# A nanobody against Replication factor A protein 3

The site on Replication factor A protein 3 from Sistotremastrum posed a mixed chemical problem. Leucines, valines and phenylalanines lay exposed along a helix and the loop following it, with charged and polar side chains close beside them. A binder had to cover the greasy surface while accommodating neighbors that are costly to strip of water.

Target sequence: MAQIEDVRINGKMMGEYVGKIARMVGKVNRVVDRSAVFTTSDGMTISVTLLPDAKITDTIVEFVGQVVNDTTLKMLAVYNMGDDEDLLSVVDQTVELIHKPQFSNMFY

Starting nanobody sequence: EVQLQASGGGFVQPGGSLRLSCAASGASGRPLMMGWFRQAPGKEREFVSAILPVLGPGHYYADSVKGRFTISRDNSKNTVYLQMNSLRAEDTATYYCAWTFAVSSYDRETYWGQGTQVTVSS

Backbone model:
Amino acid sequence: MAQIEDVRINGKMMGEYVGKIARMVGKVNRVVDRSAVFTTSDGMTISVTLLPDAKITDTIVEFVGQVVNDTTLKMLAVYNMGDDEDLLSVVDQTVELIHKPQFSNMFY
Amino acid sequence: EVQLQASGGGFVQPGGSLRLSCAASGASGRPLMMGWFRQAPGKEREFVSAILPVLGPGHYYADSVKGRFTISRDNSKNTVYLQMNSLRAEDTATYYCAWTFAVSSYDRETYWGQGTQVTVSS
């Protein structure tokens, strides 16, 4: 699968992606009406504006959405990823890895 | 300790195909990356392809191999494969598999296989 349009980011990267579509994995802390309080993979708290019929069944999810600003994501899709919070650190390290421009330099 | 065994290299004519395998033993925890790198004589090691398994379909390819190489995983065998089609002379290299694991929240460790030789001769 190509990695061009739906780049995965963490919370500290959001400011660089304002206006763009991104994928973010994190923890849903609570859902109030059409908004979710969401802890990103690197531990930042943000707000996700939900679609009316968002199906959030798990603690850990991936949102696909438009980055509105450095603390707000507007949902386009959500994928449930289970309830294992230990997953967040593994995800964050993976996100950091894919943003390094020189994979070969990382291993030497 | 994680040990990686790479195999499947060989001699092949241009346009031919090979399938590399990389089997891991002694692994525990979740891998962040399982991939292939290659090094031709006199050149720096370069990225070929990787799976980043935590984030769903995270298959990545160097531009030079897109459309010709396919990476895949057999979860039941702790093995990653690289199907190499339409091979060219410039694909000649030692191919190394590498798996990266998290050792703490922000530390990681990469394990390397011994490599397998791929020679494409016209």

All structures and binding outcomes here were computed, not measured. Residues are numbered sequentially along each chain, without an antibody numbering scheme. Every edit was made in the binder, and each variant was built on and compared with the working design, the best one found up to that point.

## The binding loops along the target helix

Val54→Ala shortened a CDR2 side chain that rested on the target's Val90 and Val91. The predicted verdict on binding was neutral, and the working design stayed as it was. Alanine reached both valines, while binder Ala50 picked up target Phe107. Valine's extra methyl groups appeared dispensable.

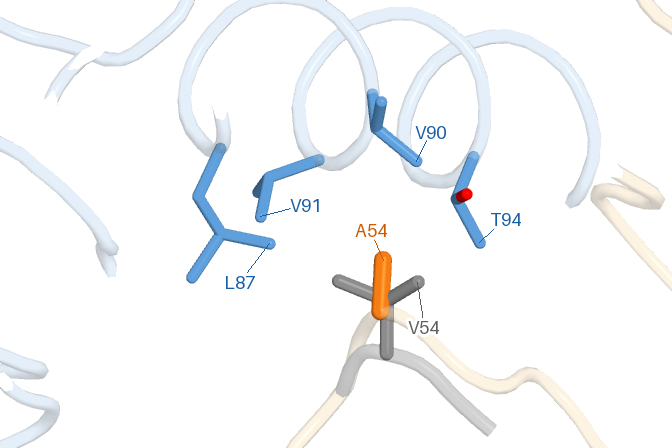
Val54→Ala beside target Leu87, Val90, Val91 and Thr94, with the old side chain gray, the new one orange and target residues blue. Throughout, dashed lines are the polar contacts of just the one model drawn; a bond that most other predictions lack is treated as absent in the text.

Leu32→Asn and Ser104→Arg came together. In CDR1, Leu32 had lain against target Val90 and Gln93, and in CDR3, Ser104 had made a backbone hydrogen bond to that same glutamine. Modelled binding moved downward, and the pair was dropped. No reliable pose emerged, so a polar amide against Val90 and a bulky cation near Gln93 were both possible causes.

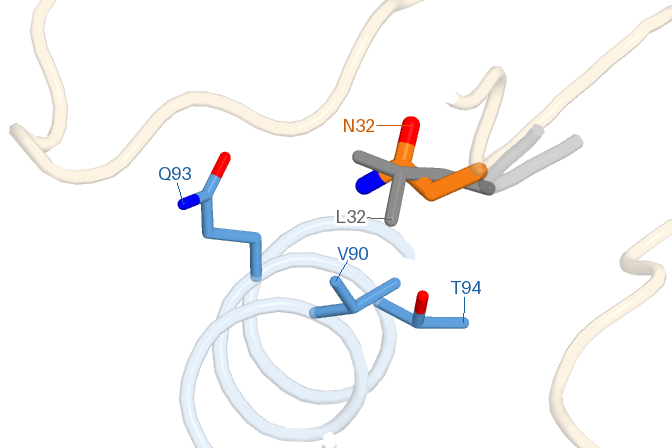
Leu32→Asn near target Val90, Gln93 and Thr94.

Thr100→Ser removed a methyl group from a CDR3 residue that had no consistent target contact. The variant was predicted to engage the target about as strongly as the working design and was not kept. Serine made no regular contact either, which probably explained the indifference.

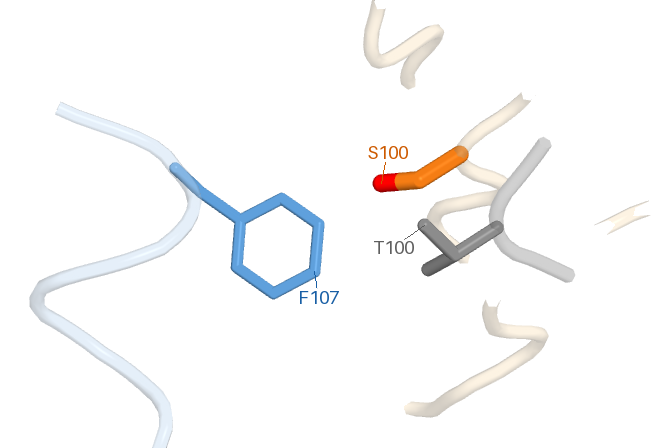
Thr100→Ser with target Phe107.

Leu55→Asn was paired with Arg108→Lys. Leu55 of CDR2 had nestled against target Arg8, Val91 and Thr94, with a backbone hydrogen bond to Arg8, while Arg108 of CDR3 sat near the like charge of target Lys100. The computed verdict was unfavorable, and both edits were discarded. The complex could not be placed with confidence. Since lysine preserved the charge at 108, losing leucine's nonpolar surface was the more natural suspect, though this was not tested alone.

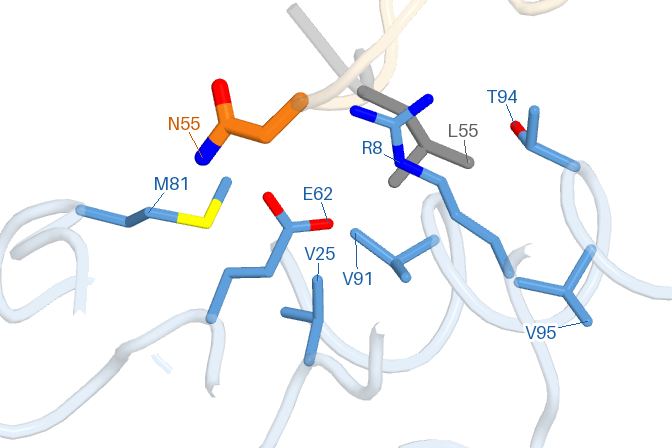
Leu55→Asn, laid onto the earlier design's pose, near target Arg8, Val25, Val91 and Thr94.

Asp107→Glu lengthened a CDR3 acid that only grazed target Gln93. Predicted binding moved neither up nor down, so the aspartate stayed. Glutamate grazed the same residue, its added reach apparently finding no new partner.

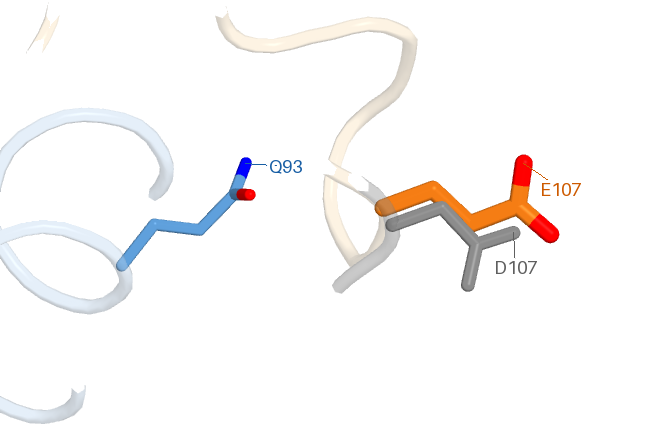
Asp107→Glu beside target Gln93.

Val54→Ser and Ser104→Tyr changed the binder's contact with target Val90 and Val91 and the residue making a backbone hydrogen bond to target Gln93. The variant was expected to engage less strongly than the working design and was set aside. Its pose was uncertain. Because alanine had been tolerated at 54, small size alone was an unlikely cause, leaving serine's polarity or tyrosine's bulk as candidates.

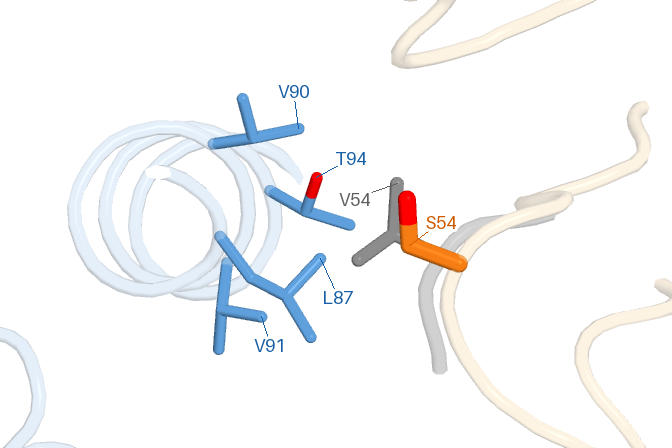
Val54→Ser, laid onto the earlier design's pose, near target Leu87, Val90, Val91 and Thr94.

Leu32→Ile and Leu55→Arg replaced the leucine on target Val90 and Gln93 and the one on target Arg8, Val91 and Thr94. The prediction was unfavorable, and neither edit was retained. Again there was no dependable pose. Arginine would have brought positive charge toward target Arg8, and isoleucine branches closer to the backbone than leucine, so either could have spoiled the fit.

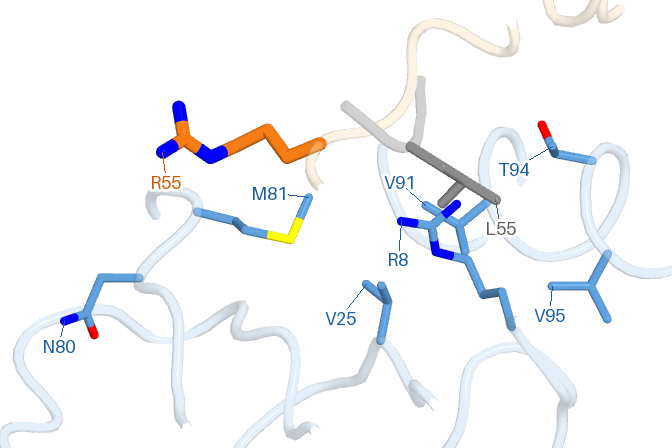
Leu55→Arg near target Arg8, Val25, Val91 and Thr94.

## Around target Arg8 and Lys100

Gly56→Glu and Tyr106→Thr altered residues at the margins: Gly56 of CDR2 brushed target Arg8, and Tyr106 of CDR3 brushed target Gln93. Modelled binding moved sharply upward, and this variant became the working design.

Glu56 and its neighbor Pro57 now made backbone hydrogen bonds to target Arg8. Pro57 also lay against target Arg23, and binder Ala50 met target Phe107, while Thr106 remained peripheral. The binder gave up contacts from Leu32 to target Val90, Met33 to target Leu97 and Leu55 to target Thr94. Replacing a flexible glycine may have steadied CDR2, and an acid suits a basic neighborhood, although no salt bridge appeared. The gain could not be assigned to either edit alone.

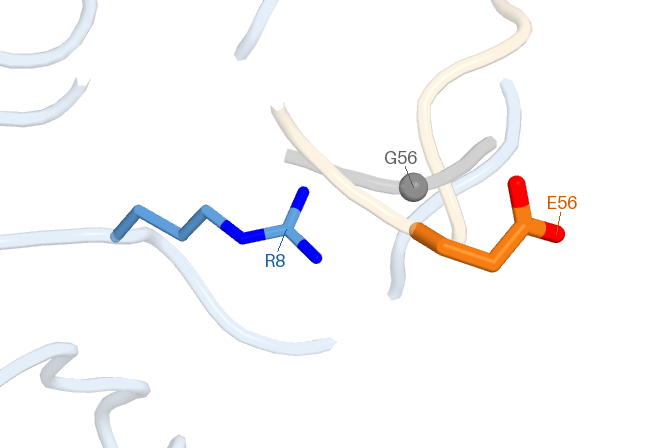
Gly56→Glu beside target Arg8.

Arg108→Phe replaced a side chain that by then hydrogen-bonded to target Gln93 and lay on Leu97, still close to the positive Lys100. The variant was predicted to engage more strongly than the working design, and the edit was carried forward. The ring spread across target Gln93, Glu96, Leu97 and Lys100, and binder Val54 and Leu55 both gained contact with target Thr94. Relief of charge repulsion and added nonpolar packing probably outweighed the lost hydrogen bond.

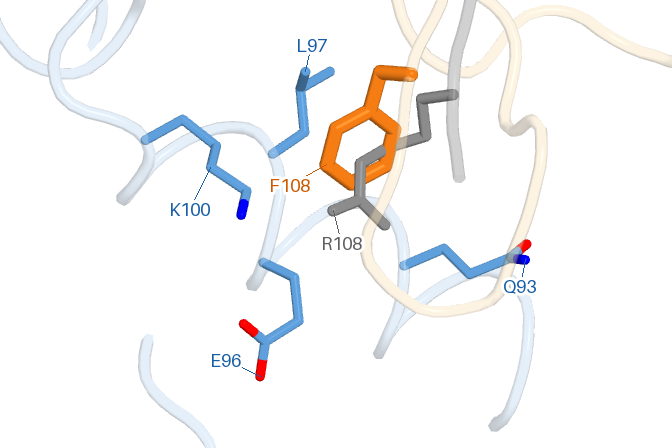
Arg108→Phe among target Gln93, Glu96, Leu97 and Lys100.

## The nonpolar face and its rim

Leu52→Ile came with Thr100→Ile. Leu52 of CDR2 had bridged target Thr94, Ile98 and Phe107, and Thr100 now touched target Leu97. The computed verdict was strongly unfavorable, and the pair was rejected. Ile52 no longer reached target Ile98. Ile100 kept Leu97 and added target Phe103, but binder Met33 lost that phenylalanine. The altered branching at 52 may have left a gap, or the larger residue at 100 may have displaced its neighbor.

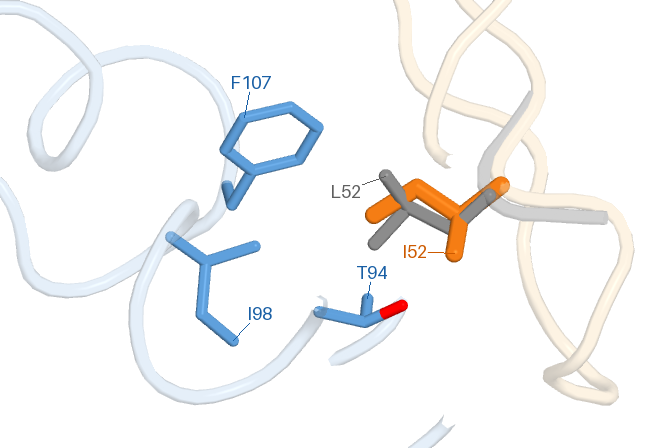
Leu52→Ile beside target Thr94, Ile98 and Phe107.

Pro57→Thr and Thr106→Trp changed the proline that met target Arg23 and hydrogen-bonded through the backbone to Arg8, along with a threonine that skimmed target Lys100. Predicted binding fell steeply, and the working design stood. Thr57 kept only a faint contact with Arg8, binder Leu55 left target Val91, and Trp106 merely skimmed target Lys12 and Lys100. Proline's ring restricts the backbone, so removing it plausibly loosened CDR2, though tryptophan may have contributed.

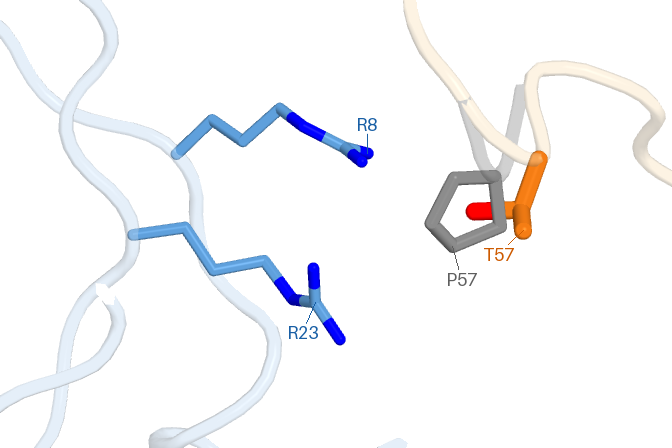
Pro57→Thr near target Arg8 and Arg23.

Val54→Thr and Pro57→Ser put hydroxyl groups at two CDR2 positions. Val54 had covered target Leu87, Val90, Val91 and Thr94, and Pro57 had engaged target Arg8 and Arg23. This variant was modelled as engaging far less strongly and was dropped. Thr54 hydrogen-bonded to Thr94 and kept Val90 but lost Leu87 and Val91. Ser57 hardly met Arg8, and binder Leu55 again left Val91. That repetition suggested a role for the proline, with added polarity at 54 a possible further cost.

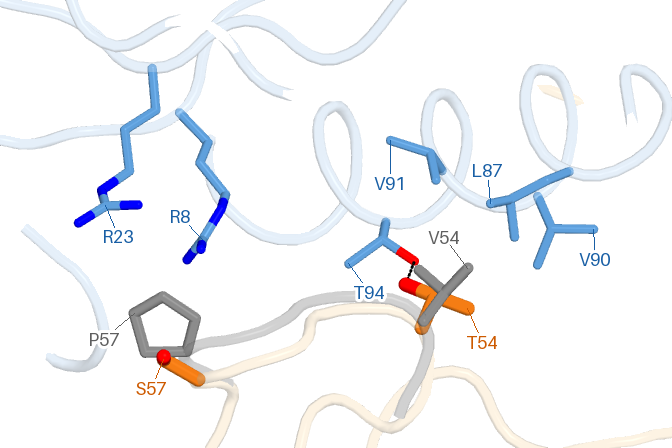
Val54→Thr and Pro57→Ser near target Arg8, Arg23, Leu87, Val90, Val91 and Thr94.

Leu55→Ile and Thr106→Val changed the leucine on target Arg8, Val91 and Thr94 and the threonine at the edge of target Lys100. The predicted verdict was unfavorable, so neither was kept. Val106 gained a backbone hydrogen bond to Lys100, but Ile55 retained only Arg8. The position seemed to need leucine's shape as well as its hydrophobicity to reach the helix.

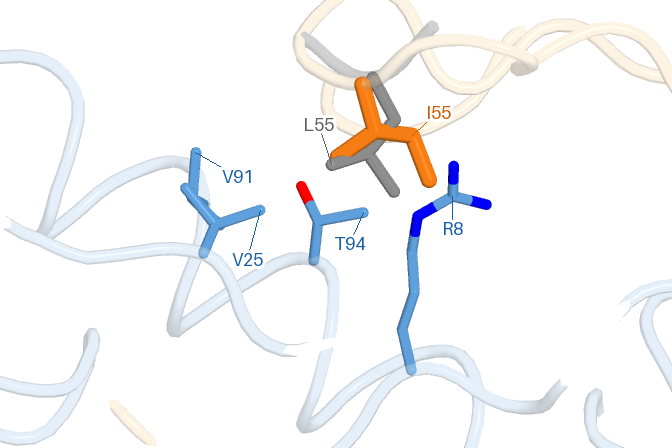
Leu55→Ile near target Arg8, Val25, Val91 and Thr94.

Val54→Met and Phe108→Thr enlarged the residue on target Leu87, Val90, Val91 and Thr94 and shrank the one on target Gln93, Glu96, Leu97 and Lys100. Computed binding stayed roughly level, and the working design was unchanged. Met54 held Leu87 and Val90, while Thr108 only brushed Leu97 and Lys100. The thinner contacts did not explain the even result. Perhaps removing the positive charge at 108 had mattered more than adding the ring, or perhaps these two edits offset each other.

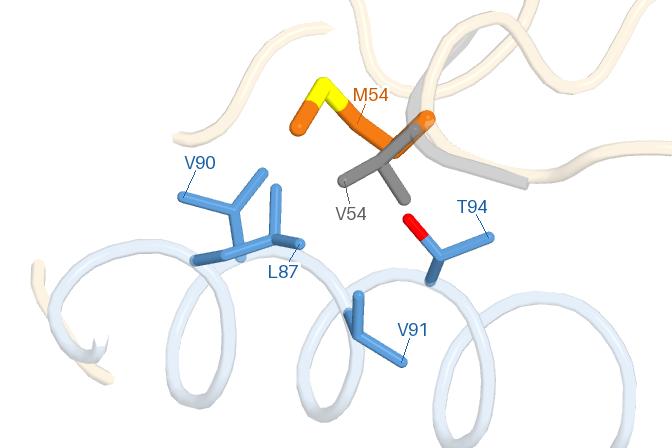
Val54→Met beside target Leu87, Val90, Val91 and Thr94.

Val54→Ala and Thr100→Ser were then combined, trimming the valine on target Leu87, Val90, Val91 and Thr94 and the threonine on target Leu97. The variant was predicted to engage more strongly than the working design and took its place.

Ala54 kept both target valines, and Ser100 lightly touched target Leu97 and Phe103. Binder Met33 exchanged target Phe107 for Leu97, Thr106 took over target Glu96 from Phe108, and binder Asp107 formed a salt bridge with target Lys100. The smaller side chains may have let the loops settle differently. Each edit had been neutral alone in the starting design, so the benefit apparently depended on their combination or on the intervening edits.

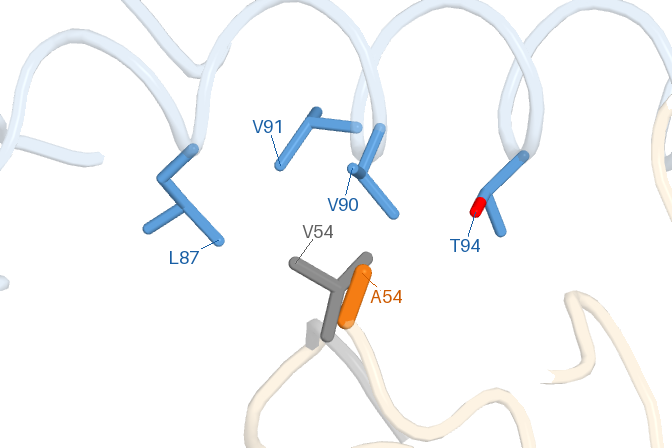
Val54→Ala in the later working design, beside target Leu87, Val90, Val91 and Thr94.

Pro57→Asp replaced a proline that now lay on target Ile4 and retained its backbone hydrogen bond to target Arg8. Modelled binding moved downward, and the proline stayed. Asp57 formed a salt bridge with Arg8, and binder Phe47 gained target Phe107. However, binder Leu55 lost target Val91, and framework residues Tyr60 and Lys66 lost target Ile4 and Gln3, respectively. This single edit supported the inference that proline held CDR2 in a useful shape, which an attractive charge pair could not replace.

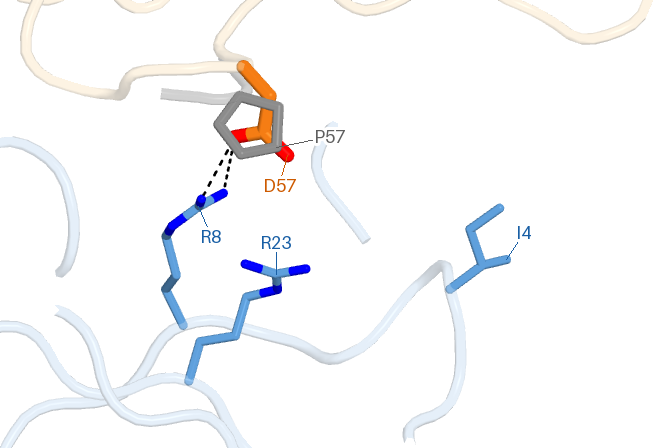
Pro57→Asp near target Ile4, Arg8 and Arg23.

## The whole interface

The best design carried Val54→Ala, Gly56→Glu, Thr100→Ser, Tyr106→Thr and Arg108→Phe. It was predicted to bind far better than the starting nanobody, with a confidently modelled interface.

Final sequence: EVQLQASGGGFVQPGGSLRLSCAASGASGRPLMMGWFRQAPGKEREFVSAILPALEPGHYYADSVKGRFTISRDNSKNTVYLQMNSLRAEDTATYYCAWSFAVSSTDFETYWGQGTQVTVSS

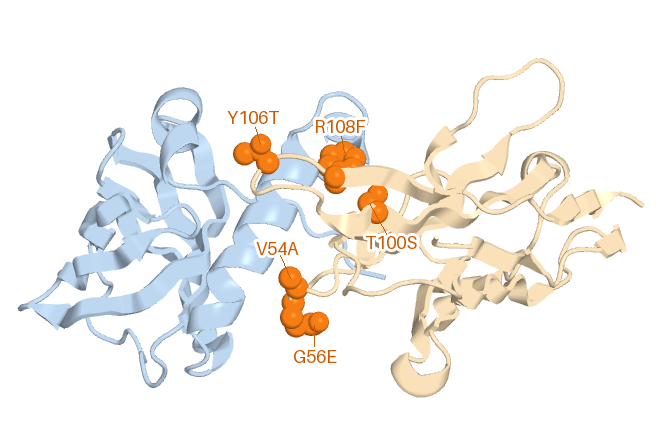
The final complex, with the target pale blue, the binder pale orange and side chains that differ from the start as orange spheres.

The predictions favored nonpolar cover for the target's helix and following loop. Binder Leu52 served target Thr94, Ile98 and Phe107, Leu55 served Arg8, Val91 and Thr94, and Leu32 and Met33 shared Leu97. Isoleucine at these leucine positions appeared only in variants predicted to bind worse, always alongside a second edit. Against target Val90 and Val91, alanine at binder position 54 sufficed and larger nonpolar residues were tolerated, whereas hydroxyl-bearing ones accompanied losses.

At target Arg8, the predictions favored backbone hydrogen bonds from binder Glu56 and Pro57, with the proline preserved. Near target Lys100, they favored an uncharged residue at binder position 108, phenylalanine in the best design, and accommodated a salt bridge from binder Asp107. Small residues at binder positions 100, 104 and 106 completed that design. The modelling argued against positive charge near the target's basic residues, and against trading nonpolar fit or loop shape for an isolated polar bond.